# Reading a nanobody interface with a PadR family regulator

The target is a PadR family transcriptional regulator from Comamonadaceae, possibly one domain of it: MNAHQKLSPRHARVIQALLPGNWVIREALDRVAGSSNGPDVIYQLRGKFGYDAIESERIEAVDRDGKACQVGRYRLTQQGRERLAQISANANTHGEAAA

The starting nanobody is: QVQLQESGGGLVQAGGSLRLSCAASGTISSFNFVGWYRQAPGKERELVAGISRGGSTNYADSVKSRFTISRDNAKNTVYLQMNSLKPEDTAVYYCAAFEVTDSILVYWGQGTQVTVSS

The predicted pose of the binder on its target:
Amino acid sequence: MNAHQKLSPRHARVIQALLPGNWVIREALDRVAGSSNGPDVIYQLRGKFGYDAIESERIEAVDRDGKACQVGRYRLTQQGRERLAQISANANTHGEAAA
Amino acid sequence: QVQLQESGGGLVQAGGSLRLSCAASGTISSFNFVGWYRQAPGKERELVAGISRGGSTNYADSVKSRFTISRDNAKNTVYLQMNSLKPEDTAVYYCAAFEVTDSILVYWGQGTQVTVSS
Repeated sequence: MNAHQKLSPRHARVIQALLPGNWVIREALDRVAGSSNGPDVIYQLRGKFGYDAIESERIEAVDRDGKACQVGRYRLTQQGRERLAQISANANTHGEAAA
Repeated sequence: QVQLQESGGGLVQAGGSLRLSCAASGTISSFNFVGWYRQAPGKERELVAGISRGGSTNYADSVKSRFTISRDNAKNTVYLQMNSLKPEDTAVYYCAAFEVTDSILVYWGQGTQVTVSS
């Protein structure tokens, strides 16, 4: 659908981090995005690739003071990687990809 | 400019094995992600297995433990080892390489047929 839509550098970095399909915790996501607003990038990417393309959950962790807390984490789902392949610009089929 | 060529498909009986190869004309390790997709008649293309630039792998649940993806950077080739094949694995298998810059680009191979007879 938006195969030719340009990505911001922030979106590109987040997509690169999610492409492997491994979980990315919120702190790492914010570093990759280059701001404290990684979840906003996730929101925008869900709008581009579909609601089910990115899975999120909260997991239990321990903060630096030894107290229990919850941290968010994100991954690209298999459906997301499949959708990504469908809507991405096909670099080796000129003029025939849409026929 | 990047071209991908699949090989290694064929006809095999259920329970058998095949090894698919995806040879790249460019540097295969430079892509953000390389995946094997398959498409059976009347169905949409689905991701079977993938390998990231850093070497992380992942698999569709339907092939987990039976299929293994690997990469040989010296040969510019990604492999899919398929063991314990079932008739439902019958499909055309495609290699796809993803390049993420200011857009997402995908390079597809032409596909190789895998047919698993019962």

The nanobody's CDR3 reaches the target's Lys6 and Leu7 and a largely hydrophobic surface that includes Ala12, Ile15, Phe49 and Leu84. CDR1 and CDR2 sit by the target's Leu19 and Pro20, while the framework leans on its helix at Arg81, Glu82 and Ala85.

Every structure and outcome here is computed, and none is measured. Each trial is compared with the parent, the best design so far. Numbering is sequential along each chain, and residues belong to the nanobody unless assigned to the target.

## Trial 1: F98L and D102N

In CDR3, Phe98 packs against target Leu84 and Ala85, while Asp102 makes a salt bridge to target Lys6 and a backbone hydrogen bond to Leu7. The modelled interface improves, and both substitutions are kept.

Leu98 still touches target Ala85, and Asn102 retains only the backbone bond. Leucine may fit more comfortably against the helix, though the contacts show no obvious gain.

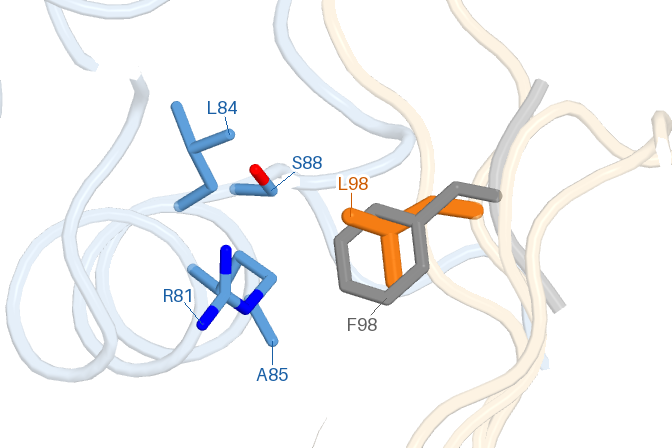
F98L beside target Arg81, Leu84, Ala85 and Ser88, with the old side chain gray, the new one orange and the target blue. In every panel, a dashed line is a polar contact in that particular model; only those that persist from model to model count as bonds in the text.

## Trial 2: S56T and N102D

Ser56 in CDR2 rests on target Pro20, and Asn102 bonds to the backbone of target Leu7. Predicted binding is essentially unchanged, so the parent stays.

Thr56 keeps the proline contact, Asp102 restores the salt bridge, and Val106 picks up target Ala85. The charge pair seems to add little, perhaps because water competes for it.

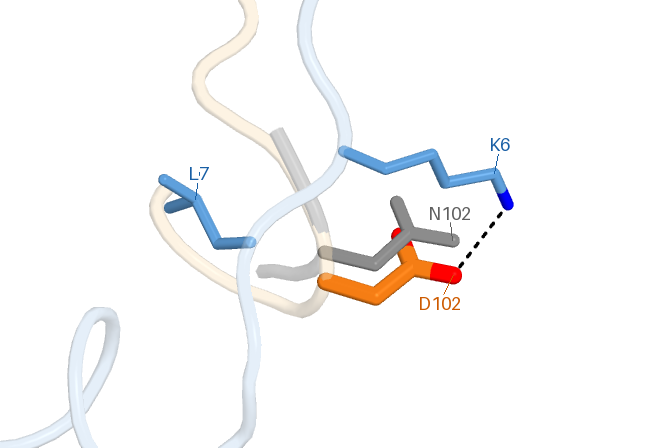
N102D with target Lys6 and Leu7.

## Trial 3: Y59S and S103W

Tyr59 in CDR2 grazes target Gln78, and Ser103 in CDR3 brushes target Gln5 and Leu7. The pair is predicted to impair binding and is dropped.

Trp103 packs on target Gln5, but Ser59 has no stable contact. Leu47 also loses target Gln78, and Ser56 loses Pro20, so the tyrosine may have been supporting its neighbours.

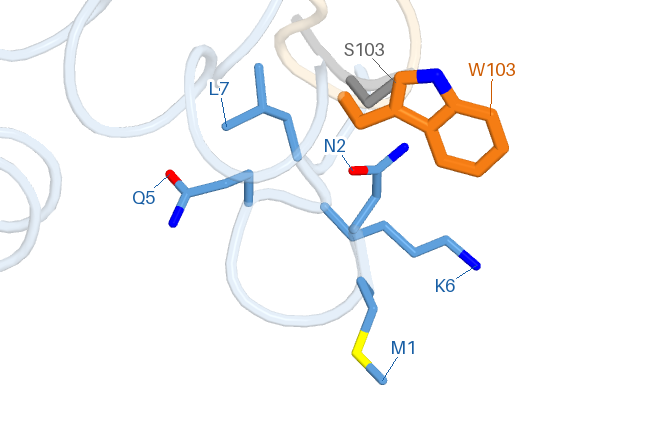
S103W near target Met1, Asn2, Gln5, Lys6 and Leu7.

## Trial 4: T101Y and I104F

Thr101 lies loosely by target Leu7 and Ala12. Ile104 packs against target Leu7, Phe49 and Ser88 and bonds to the Ala89 backbone. The modelled interface deteriorates sharply, and neither substitution survives.

No reliable pose emerges. Two added aromatic rings may crowd CDR3, but either could be responsible.

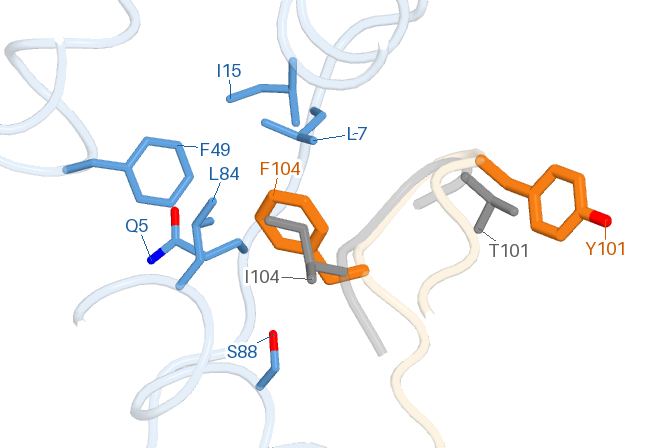
I104F and T101Y with target Gln5, Leu7, Ile15, Phe49, Leu84 and Ser88.

## Trial 5: I104L and L105Y

Ile104 has those same contacts, and Leu105 only skims target Ala89 and Ala91. This pair is predicted to improve binding and becomes the parent.

The pose shifts. Leu104 packs among target Leu7, Phe49, Leu84 and Ile87 and bonds to the Gln5 backbone, while Tyr105 lies on target His4. Val106 trades its backbone bonds to target Ala89 and Ala91 for pairing with Ala3. Elsewhere, Asn32 gains target Leu19, and Tyr37 gains Arg81 and Glu82. The likely benefit is strand pairing with the target's N-terminus, anchored by a well-enclosed leucine.

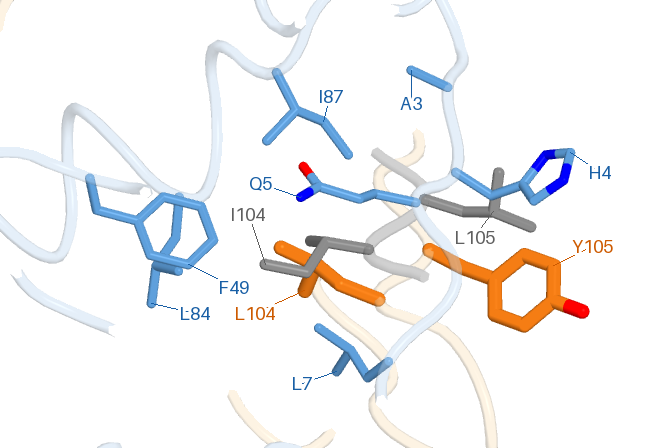
I104L and L105Y with target Ala3, His4, Gln5, Leu7, Phe49, Leu84 and Ile87.

## Trial 6: N58S and V106I

Asn58 in CDR2 packs on target Arg81, and Val106 sits against target Ala85 and Ile87. The modelled interface deteriorates, so the parent stands.

Ser58 hardly reaches the arginine. Ile106 keeps its contacts and adds packing on target Ala3, but Leu104 loses target Phe49. Either the shorter reach at 58 or crowding from 106 could explain the loss.

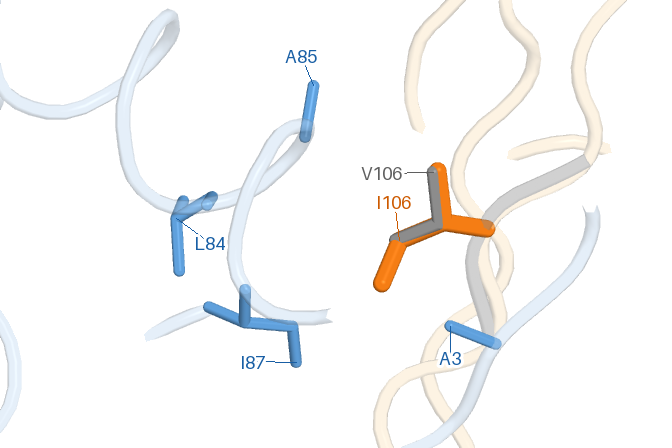
V106I with target Ala3, Leu84, Ala85 and Ile87.

## Trial 7: N32T and V100R

Asn32 in CDR1 touches target Leu19. Val100 nestles among target Ala12, Ile15 and Gln16, its backbone bonded to Gln16. Predicted binding falls steeply, and the pair is discarded.

The complex cannot be placed with confidence. A long, charged arginine probably suits this small nonpolar site poorly, although Thr32 may contribute.

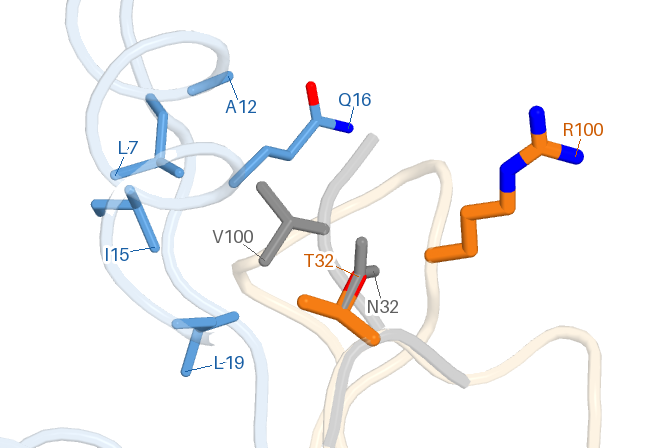
V100R and N32T laid onto the parent's pose, with target Leu7, Ala12, Ile15, Gln16 and Leu19.

## Trial 8: F33D and N102I

Phe33 in CDR1 packs between target Leu19 and Arg81, and Asn102 bonds to the target Leu7 backbone. These substitutions are predicted to impair binding severely and are not kept.

There is no trustworthy pose to inspect. Aspartate could in principle pair with the arginine, but it replaces a broad hydrophobic face with a charge beside leucine. That is the likelier problem, though Ile102 is not tested alone.

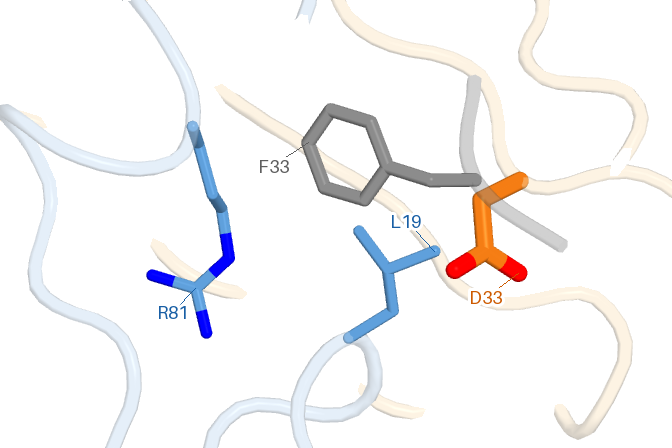
F33D laid onto the parent's pose, with target Leu19 and Arg81.

## Trial 9: N32Q and L98V

Asn32 contacts target Leu19, and Leu98 now covers target Leu84 and Ala85. The modelled interface deteriorates, leaving the parent in place.

Gln32 preserves its contact, whereas Val98 leaves the helix and only grazes target Leu19. Valine is probably too short to span the gap.

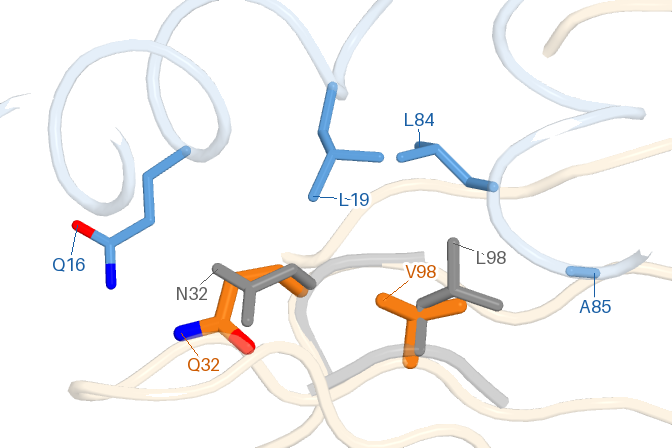
L98V and N32Q with target Gln16, Leu19, Leu84 and Ala85.

## Trial 10: N102L and S103W

Asn102 contributes its backbone bond, and Ser103 hovers over target His4 through Leu7. The modelled interface holds about level, and the parent is retained.

Leu102 keeps the bond and adds target Pro9, while Trp103 packs on target His4, Gln5 and Lys6. A backbone bond to target Gln78 passes from Leu47 to Tyr59. Both substituted positions seem to have room to spare, yet the added packing brings no net gain.

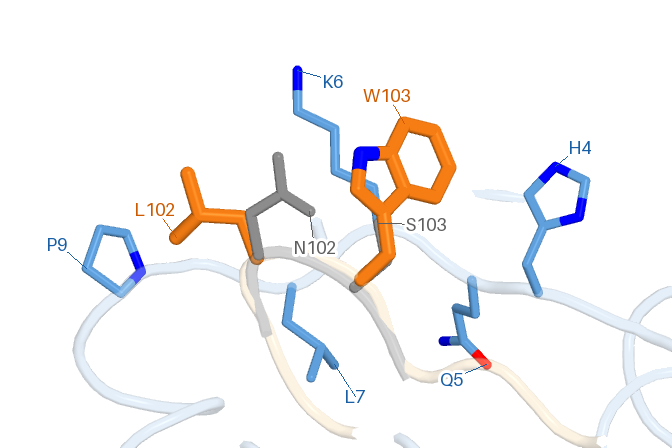
S103W and N102L with target His4, Gln5, Lys6, Leu7 and Pro9.

## Trial 11: S52I and N58K

In CDR2, Ser52 touches target Pro20 and Asn58 touches target Arg81. The modelled interface deteriorates badly, and both substitutions are dropped.

Ile52 still meets the proline, but Lys58 only brushes target Pro20, Gly21 and Arg81. Repulsion between lysine and arginine is plausible, as is a poor fit for isoleucine at a small polar position.

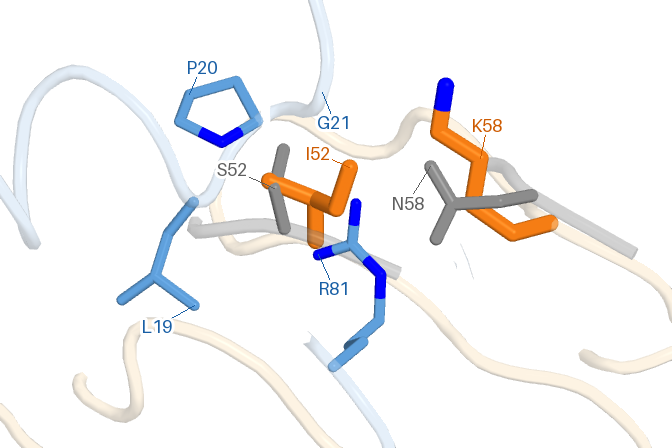
N58K and S52I with target Leu19, Pro20, Gly21 and Arg81.

## Trial 12: N58Q and S103T

Asn58 lies against target Arg81, while Ser103 has only glancing contacts with the target's N-terminal strand. Together the substitutions are predicted to improve binding, and they carry forward.

Gln58 keeps the arginine and hydrogen-bonds to the target Pro20 backbone. Thr103 packs on target His4, Gln5 and Lys6. Ser52 gains a bond to the target Leu19 backbone, and Tyr59 takes over the Gln78 bond from Leu47. Glutamine's neutral reach and threonine's preference for strands may both help.

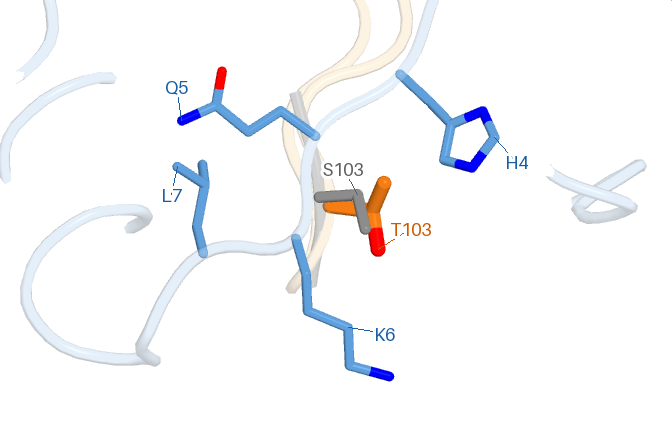
S103T with target His4, Gln5, Lys6 and Leu7.

## Trial 13: N102S and Y105W

Asn102 pairs with the target Leu7 backbone, and Tyr105 rests on target His4. Predicted binding scarcely moves, so the parent continues.

Ser102 and Trp105 reproduce both contacts, and the bond to target Gln78 returns to Leu47. Position 102 apparently works through its backbone, while either ring can cover the histidine.

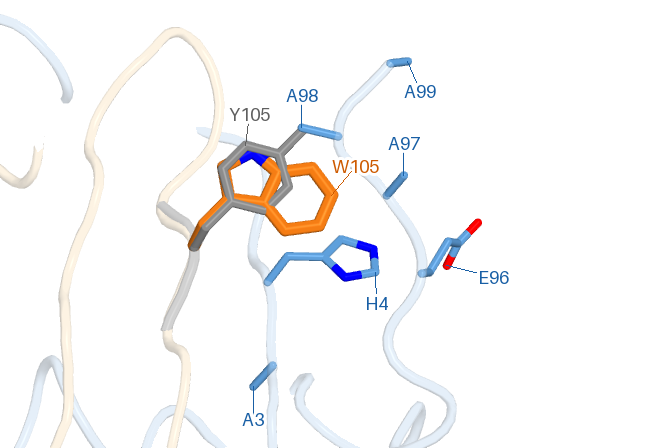
Y105W with target Ala3, His4 and Glu96 through Ala99.

## Trial 14: L98P and V106L

Leu98 packs on target Leu84 and Ala85. Val106 pairs with target Ala3 and touches Ala85 and Ile87. A large loss of binding is predicted, and the pair is set aside.

The pose shifts: Pro98 contacts target Leu19, and Leu106 pairs with target Ala89 and Ala91. Phe33 loses target Leu19, and Tyr37 loses Arg81 and Glu82. New bonds from Glu44 to target Gln86 and from Gln58 to target Arg81 do not compensate. Proline may distort the base of CDR3, or Leu106 may disfavor the N-terminal pairing.

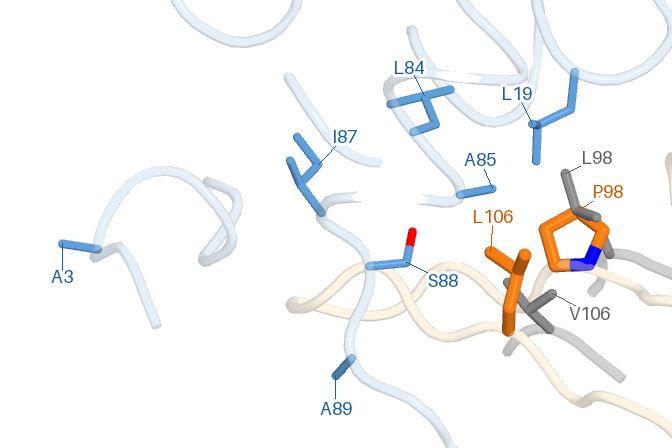
V106L and L98P with target Ala3, Leu19, Leu84, Ala85, Ile87, Ser88 and Ala89.

## Trial 15: S52A and V100A

Ser52 bonds to the target Leu19 backbone, and Val100 fills the space by target Ala12, Ile15 and Gln16. The modelled interface deteriorates greatly, so neither substitution stays.

Ala52 touches target Pro20 but has no hydroxyl to bond with. Ala100 keeps its backbone bond yet packs only on target Ile15. Gln58 gains a bond to target Arg81, while Tyr59 loses its bond to Gln78. The missing hydroxyl and the underfilled site probably both cost something.

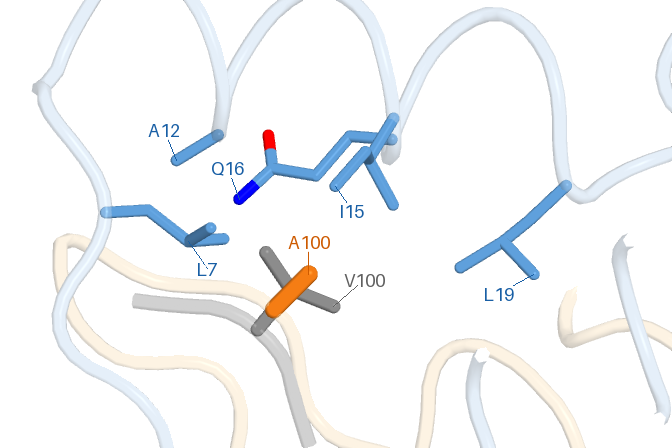
V100A with target Leu7, Ala12, Ile15, Gln16 and Leu19.

## Trial 16: V100L and Y107R

Val100 occupies the same site, and Tyr107 in CDR3 grazes target Asn2. The substitutions are predicted to impair binding heavily and are not adopted.

Both new residues keep the old contacts, but Ser52 loses its bond to target Leu19, Tyr59 its bond to Gln78, and Leu104 its packing on Leu7. Leucine may wedge the partners apart, although an effect of Arg107 cannot be excluded.

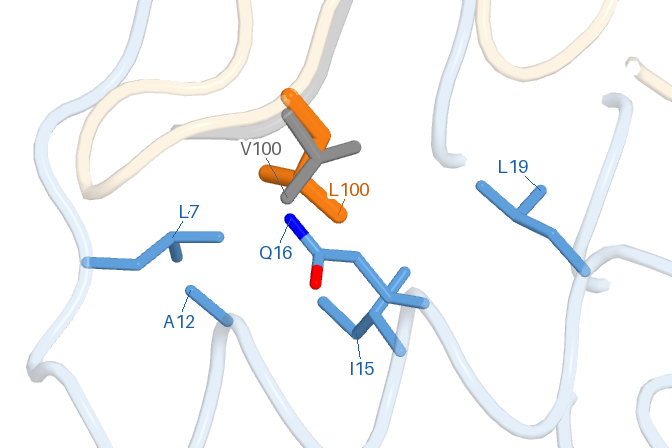
V100L with target Leu7, Ala12, Ile15, Gln16 and Leu19.

## What the target wants

The best design comes from trial 12 and carries N58Q, F98L, D102N, S103T, I104L and L105Y. Its predicted binding is far better than the start's, with moderate confidence in the modelled interface.

Its sequence is: QVQLQESGGGLVQAGGSLRLSCAASGTISSFNFVGWYRQAPGKERELVAGISRGGSTQYADSVKSRFTISRDNAKNTVYLQMNSLKPEDTAVYYCAALEVTNTLYVYWGQGTQVTVSS

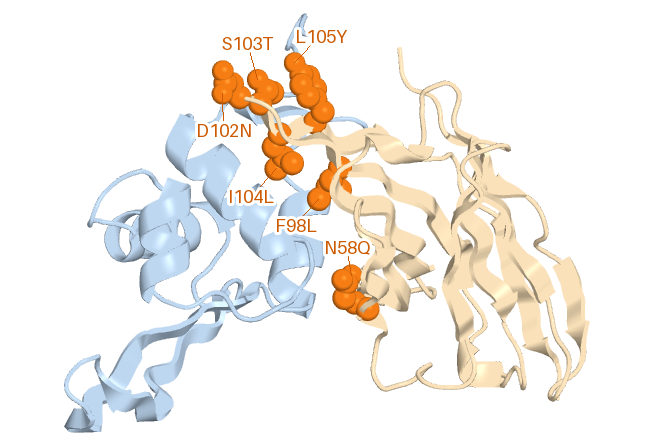
The final complex, with the target pale blue, the nanobody pale orange and substituted side chains as orange spheres.

The predictions favor a CDR3 whose backbone pairs with target Ala3, Gln5 and Leu7, anchored by aliphatic side chains of the right size. That means Leu104 among target Leu7, Phe49, Leu84 and Ile87, Val100 by target Ala12, Ile15 and Gln16, and Leu98 and Val106 on the helix around target Ala85. Threonine at 103 and an aromatic at 105 suit the target's strand. Position 102 is permissive and needs no charge.

Outside CDR3, they favor Phe33 between target Leu19 and Arg81, with Ser52 and Gln58 bonding to the target backbone at Leu19 and Pro20. Tyr37, Leu47, Tyr59 and Trp108 line the target helix from Gln78 to Ala85.

Since substitutions come in pairs, individual blame remains an inference. Still, the predictions argue against resizing Val100, putting valine or proline at 98, enlarging 106, placing an aromatic at 104, removing the hydroxyl at 52, or introducing charge at 33, 58 or 100.